The starting design was a nanobody modelled against an N-acetyltransferase domain-containing protein from Micrococcales.

Target sequence: MIEREDQLIGDVMLRIEDGWAQAEVAEQGRGVQAELGWTLDPAHQGRGYATEALRAVIGACFTQLGLRRVHAGCFAANEPSWRVMERLGMRREEHSRKTGLHRSGEWMDGMNYGLLAEEWRG

Starting nanobody sequence: EVQLVESGGGVVQPGGSLRLSCAASGSTFNILNMAWYRQAPGKQRELVALIISAGFRVSADSVKGRFTISRVNAKDTVYLQMNSLRPEDTALYYCYMEQRVDDEDREYWGQGTLVTVSS

Numbering is sequential along each chain, not by an antibody scheme. The nanobody's CDR2 lay across the target's N-terminal segment and the helix bearing Y49, E52 and A56, while its Y37, Y96, E107 and W109 gathered around target Q64. All structures came from modelling, and effects on binding were predicted by evaluating those models rather than measured. Each variant was compared with the reference, the best design up to that point.

The first variant combined L50->H, G55->R, F56->Y and Y96->T. In the reference, L50 touched target A56, G55 grazed E3 to E5, F56 lay against R4, I9, Y49 and E52, and Y96 hydrogen-bonded to Q64. The set was expected to hurt binding. It could not be placed reliably, and no single mutation could be blamed.

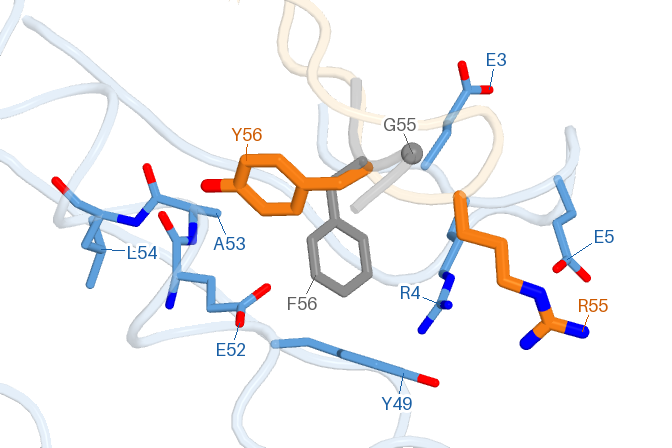
F56->Y and G55->R overlaid on the earlier pose near target R4, Y49 and E52, with old side chains gray, new ones orange and target residues blue. Dashes in these pictures mark polar contacts in a single prediction; the text follows the consensus of the predictions, so the two can differ.

V58->P and Y96->F altered a valine resting on target V12 and the tyrosine bonded to Q64. This pair was expected to hurt, and its placement was uncertain. Proline may have distorted the backbone, and phenylalanine lacks tyrosine's hydrogen-bonding hydroxyl.

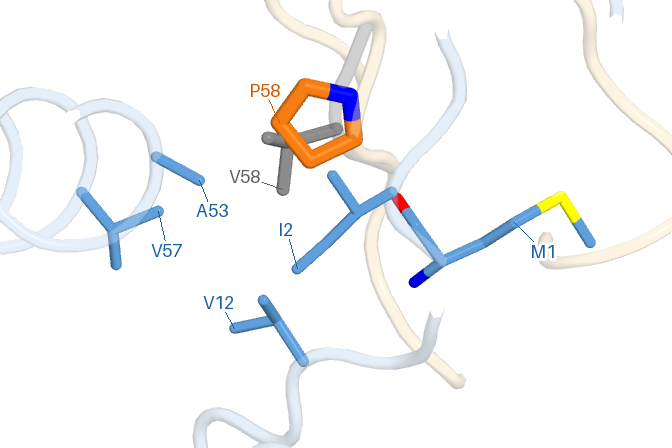
V58->P overlaid on the earlier pose near target V12, A53 and V57.

G55->Y alone enlarged the glycine that skimmed target E3, R4 and E5. It was expected to hurt and yielded no dependable pose. The turn may need glycine's flexibility or lack room for a ring.

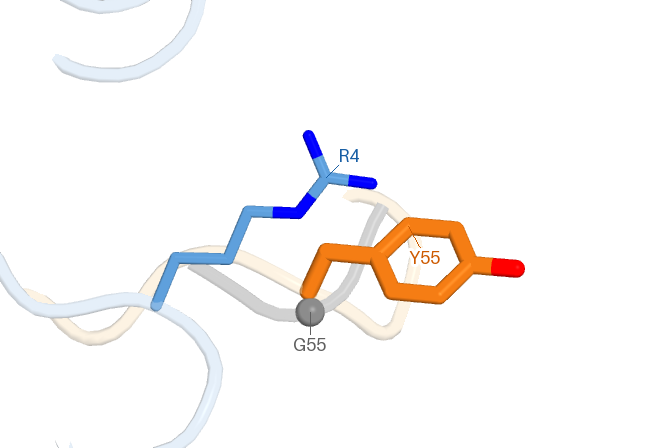
G55->Y overlaid on the earlier pose beside target R4.

I52->D, F56->S, V58->T and E107->M replaced the residues touching target E52, the I9/Y49 patch, V12 and Q64, respectively. Binding was expected to suffer. No pose was convincing, possibly because CDR2 lost nonpolar surface and brought an acid toward target E52.

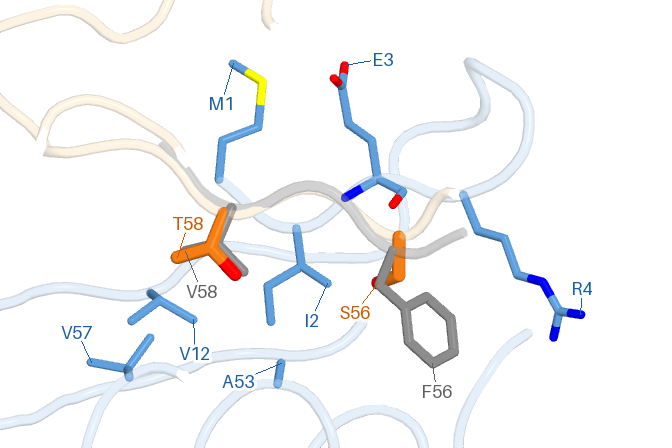
F56->S and V58->T overlaid on the earlier pose near target R4, V12 and A53.

G55->Y was paired with R57->D, replacing an arginine that formed salt bridges with target E3 and D6. The pair was expected to hurt and left the pose unresolved. Charge repulsion was plausible, but the tyrosine had already been unfavorable alone.

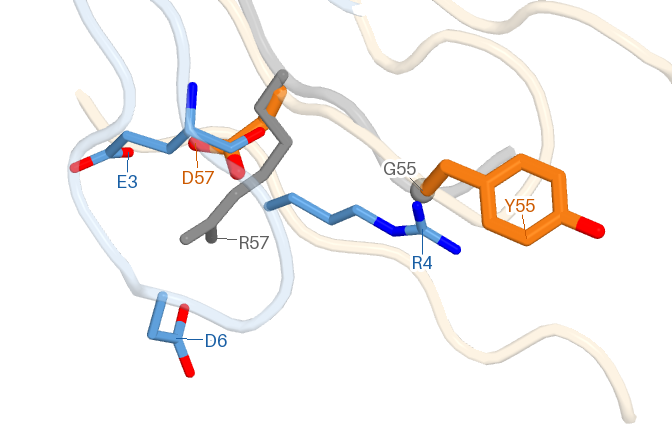
G55->Y and R57->D overlaid on the earlier pose near target E3, R4 and D6.

V58->L lengthened the side chain on target V12. The mutation was expected to hurt, with no trustworthy placement. Since leucine is also nonpolar, size or branching probably mattered.

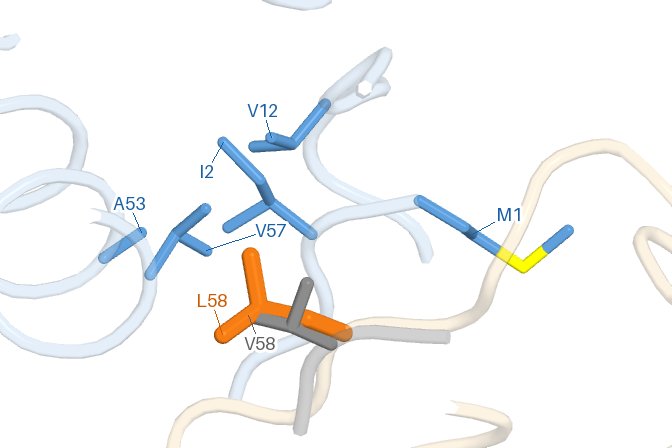
V58->L near target V12, A53 and V57.

F56->W, R57->K, S59->N and E107->Y changed the ring on target I9 and Y49, the salt bridges to E3 and D6, and residues hydrogen-bonded to M1 and Q64. Little change in binding was expected, and the reference stayed. W56 spread over target I9 to V12, L40, A50 and A53 and bonded to the backbone of Y49, but the other new residues made only glancing contact. Gains and losses may have cancelled.

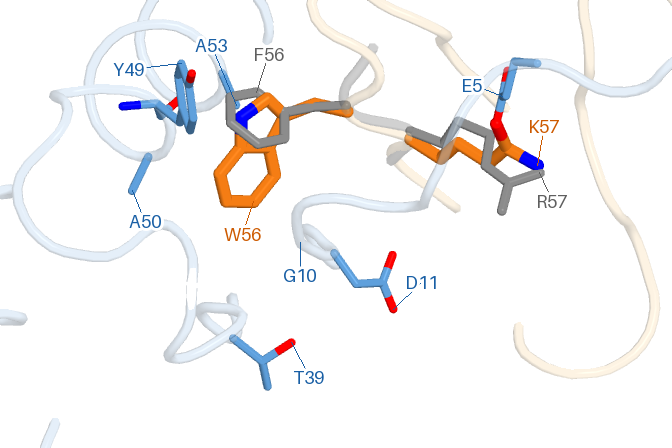
F56->W and R57->K near target G10, D11 and Y49, with the old binder overlaid on the new pose.

F56->M exchanged the ring on target R4, I9, Y49 and E52 for a flexible chain. It was expected to help and became the reference. M56 kept R4, Y49 and E52, while binder V58 gained target A53, suggesting that the slimmer side chain let CDR2 settle against the helix.

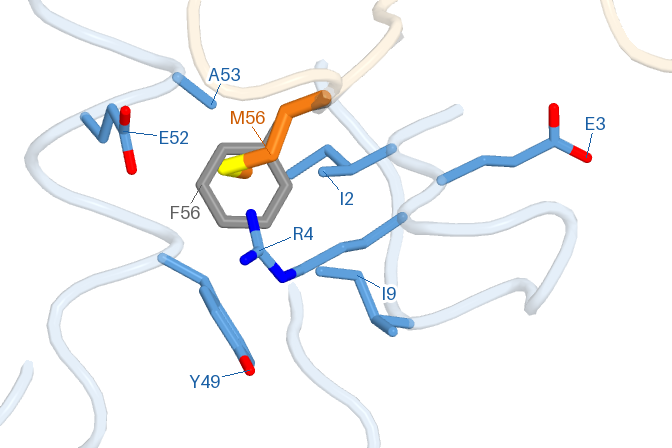
F56->M among target R4, I9, Y49 and E52.

I52->T and E107->H changed an isoleucine against target E52 and A56 and a glutamate bonded to Q64. Together they were expected to help greatly, and both were carried forward. T52 hydrogen-bonded to target E52 and touched A53, whereas H107 only brushed Q64. Binder R57 gave up its backbone bond to E3 and its salt bridge to D6, R45 lost its bond to Q64, M56 reached I9, and L47 and D61 engaged target L14. A small hydroxyl suits a neighboring carboxylate and may have encouraged this rearrangement, although neither mutation was tested alone.

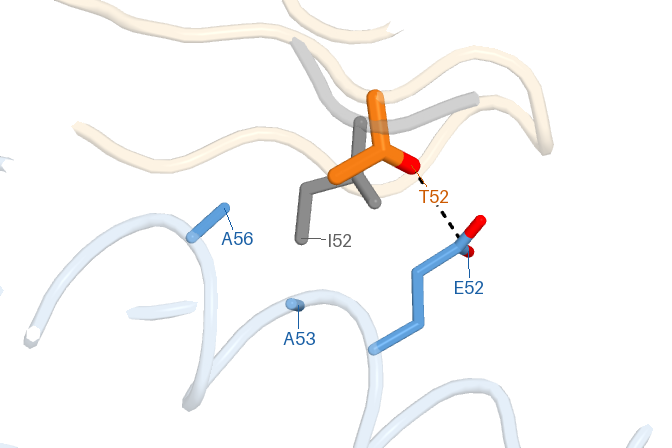
I52->T near target E52, A53 and A56, with the old binder overlaid on the new pose.

M56->Y replaced a methionine now nestled among target I9, G10, L40, Y49 and A53. This was expected to hurt. Y56 touched A50 but not L40, and binder T52 lost its packing against target E52. The rigid ring probably fitted the pocket less well.

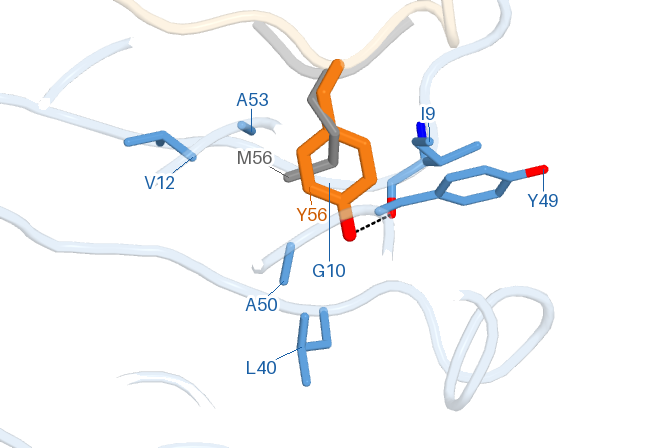
M56->Y among target I9, L40, Y49 and A53.

A54->S and E98->D changed an alanine on target Y49 and a CDR3 residue with no lasting contact. The variant was expected to help and became the reference. S54 kept Y49 and added a hydrogen bond to target E52, binder R45 regained the backbone of Q64, and D98 stayed unengaged. The new hydroxyl was the likelier cause, though it was not isolated.

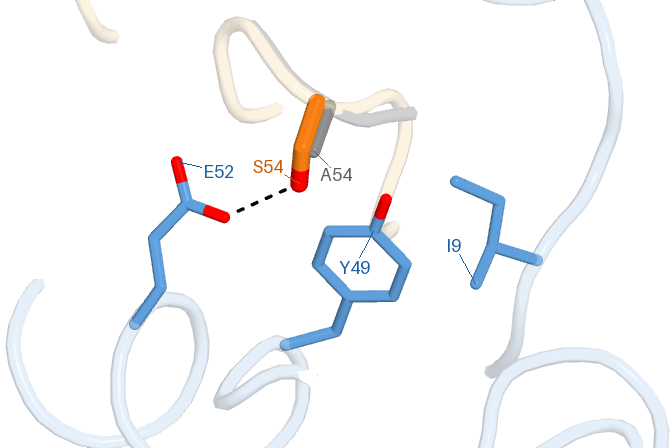
A54->S near target I9, Y49 and E52.

M56->F restored the original ring in place of the methionine between target I9, L40 and Y49. The reversion was expected to hurt. The pose shifted, with F56 lying on target I2, R4, I9, Y49 and E52, and early contacts to M1 and E3 returning. Binder T52, S53 and S54 each lost a helix contact, suggesting that the ring disturbed the whole loop.

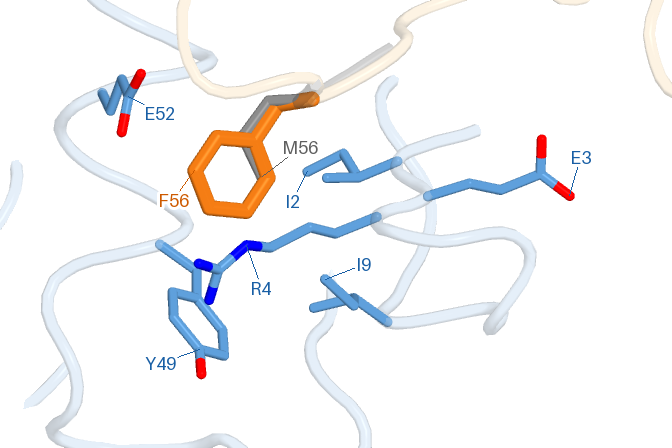
M56->F near target R4, I9 and Y49, with the old binder overlaid on the new pose.

G55->R and V58->L altered a glycine skirting target Q7 to I9 and a valine on V12 and V57. They were expected to hurt badly. The binder moved, leaving R55 faintly touching E3 and R4 and L58 on I2 and A53, while T52 lost its helix packing and L47 lost target L14. As before, added bulk at these positions seemed poorly accommodated.

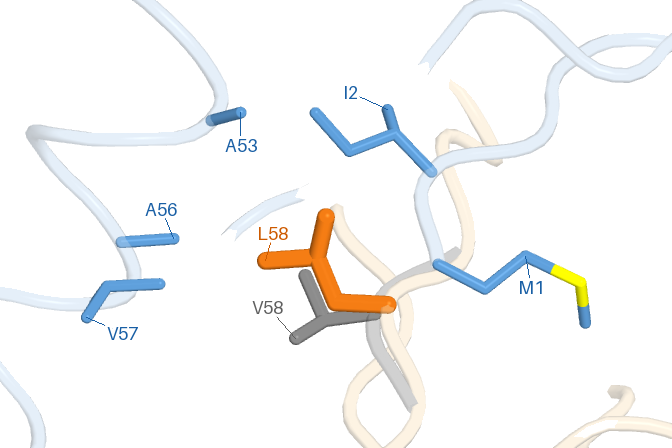
V58->L near target I2, A53 and V57, with the old binder overlaid on the new pose.

N33->K, M56->Y, S59->A and Y96->N changed residues touching target A56, the I9/Y49 pocket, the backbone of V12 and L14, and Q64, respectively. This combination was expected to hurt severely. In a shifted pose, K33 only grazed A56, Y56 missed L40 and A53, and A59 and N96 had no stable partners. Several anchors apparently weakened at once.

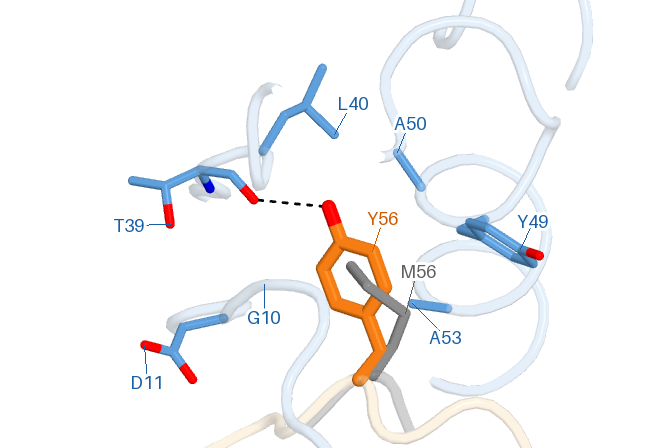
M56->Y near target G10, L40, Y49 and A53.

T52->Q and S53->N lengthened binder residues that both hydrogen-bonded to target E52. The change was expected to hurt. Q52 lay against target E52 and A56, N53 made no persistent contact, and binder R57 lost L8. Glutamine may have been too long to reproduce threonine's fit.

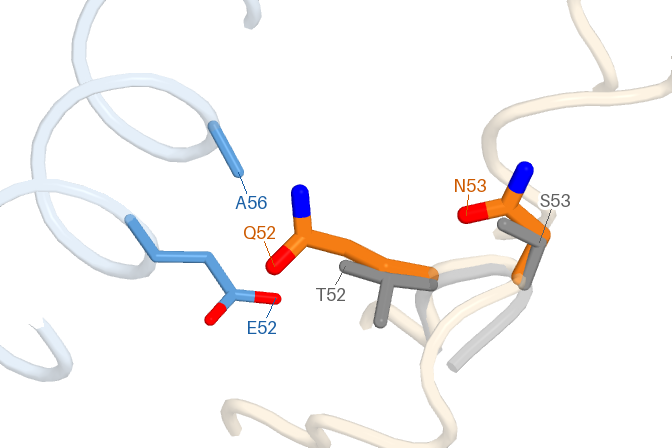
T52->Q and S53->N near target E52 and A56, with the old binder overlaid on the new pose.

L50->S and T52->K replaced the leucine on target A56 and the threonine on E52 and A53. They were expected to hurt greatly, and no credible pose emerged. Although lysine complements glutamate in charge, it may have been too long here, and serine removed nonpolar cover from the helix.

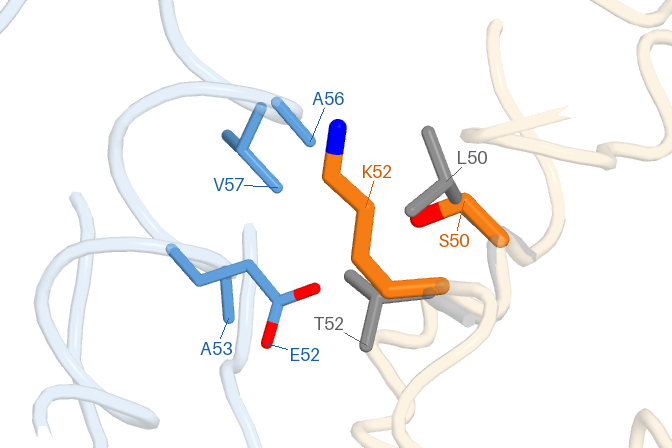
T52->K and L50->S overlaid on the earlier pose near target E52, A53 and A56.

M56->F and R100->K changed the methionine in the target's I9/Y49 pocket and an arginine without regular contacts. The pair was expected to hurt. K100 stayed unengaged, F56 touched I9, Y49 and E52 but not L40, and binder T52 and S53 again lost helix contacts. The ring was the probable cause, given its effect alone.

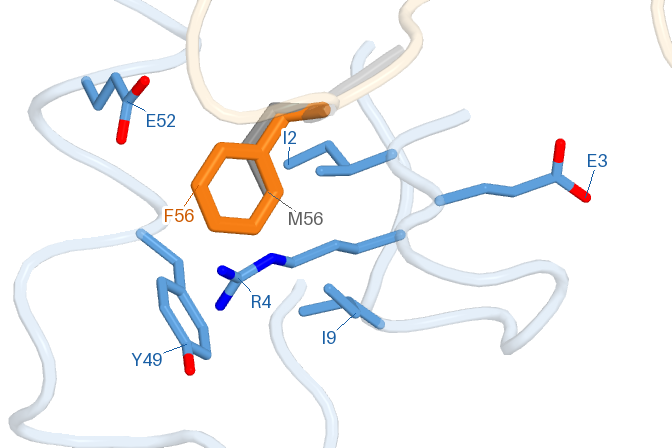
M56->F near target I9, Y49 and E52, with the old binder overlaid on the new pose.

F29->S, S53->R, R100->E and H107->T were made together. Binder S53 had bonded to target E52 and H107 had brushed Q64, while F29 and R100 lacked consistent contacts. The set was expected to help and was kept. R53 only grazed target E52 and the others made no steady contact, so the contacts did not explain the gain.

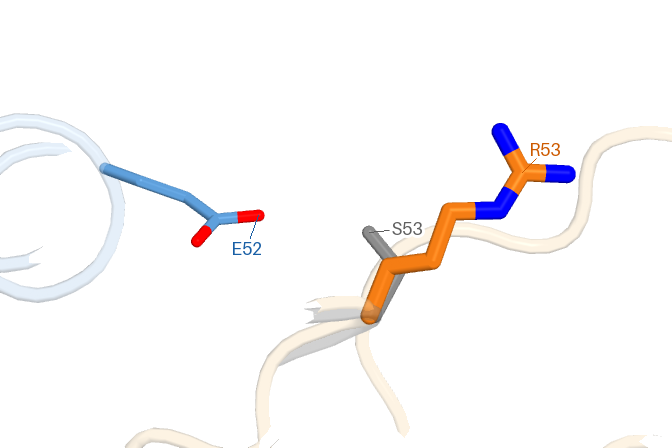
S53->R beside target E52.

This variant was the best overall, with a confidently modelled interface and far better predicted binding than the start. It carried F29->S, I52->T, S53->R, A54->S, F56->M, E98->D, R100->E and E107->T.

Final nanobody sequence: EVQLVESGGGVVQPGGSLRLSCAASGSTSNILNMAWYRQAPGKQRELVALITRSGMRVSADSVKGRFTISRVNAKDTVYLQMNSLRPEDTALYYCYMDQEVDDEDRTYWGQGTLVTVSS

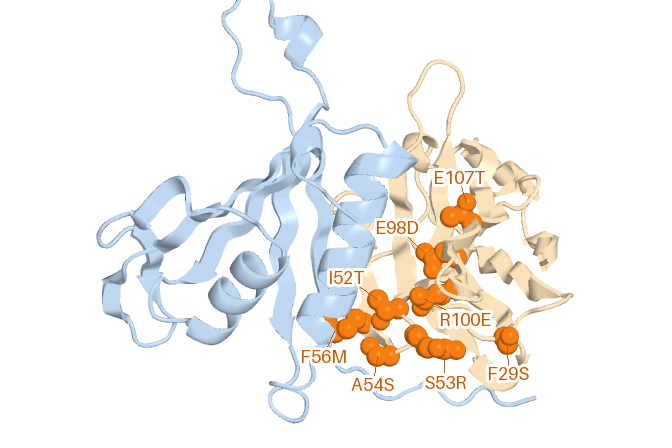
The whole final complex, with the target pale blue, the binder pale orange and side chains that differ from the start as orange spheres.

The predictions favored a binder whose CDR2 fitted between the target's strand and helix. The best-supported choice was a flexible methionine at binder position 56, among target I9, G10, L40, Y49 and A53. Small hydroxyl residues at binder 52 and 54 suited target E52, though each arrived with another mutation. Binder R57, S59 and D61 paired through their backbones with target G10, V12 and L14, and R57 also formed a salt bridge with D11. Nonpolar L47, L50 and V58 covered target L14, A56 and V12/V57, respectively, while aromatic Y37, Y96 and W109 surrounded target Q64. The predictions disfavored phenylalanine or tyrosine at binder 56, bulk at 55 and leucine at 58, and, less certainly because they appeared only in combinations, long or acidic residues at 52 and replacements of L50 or Y96.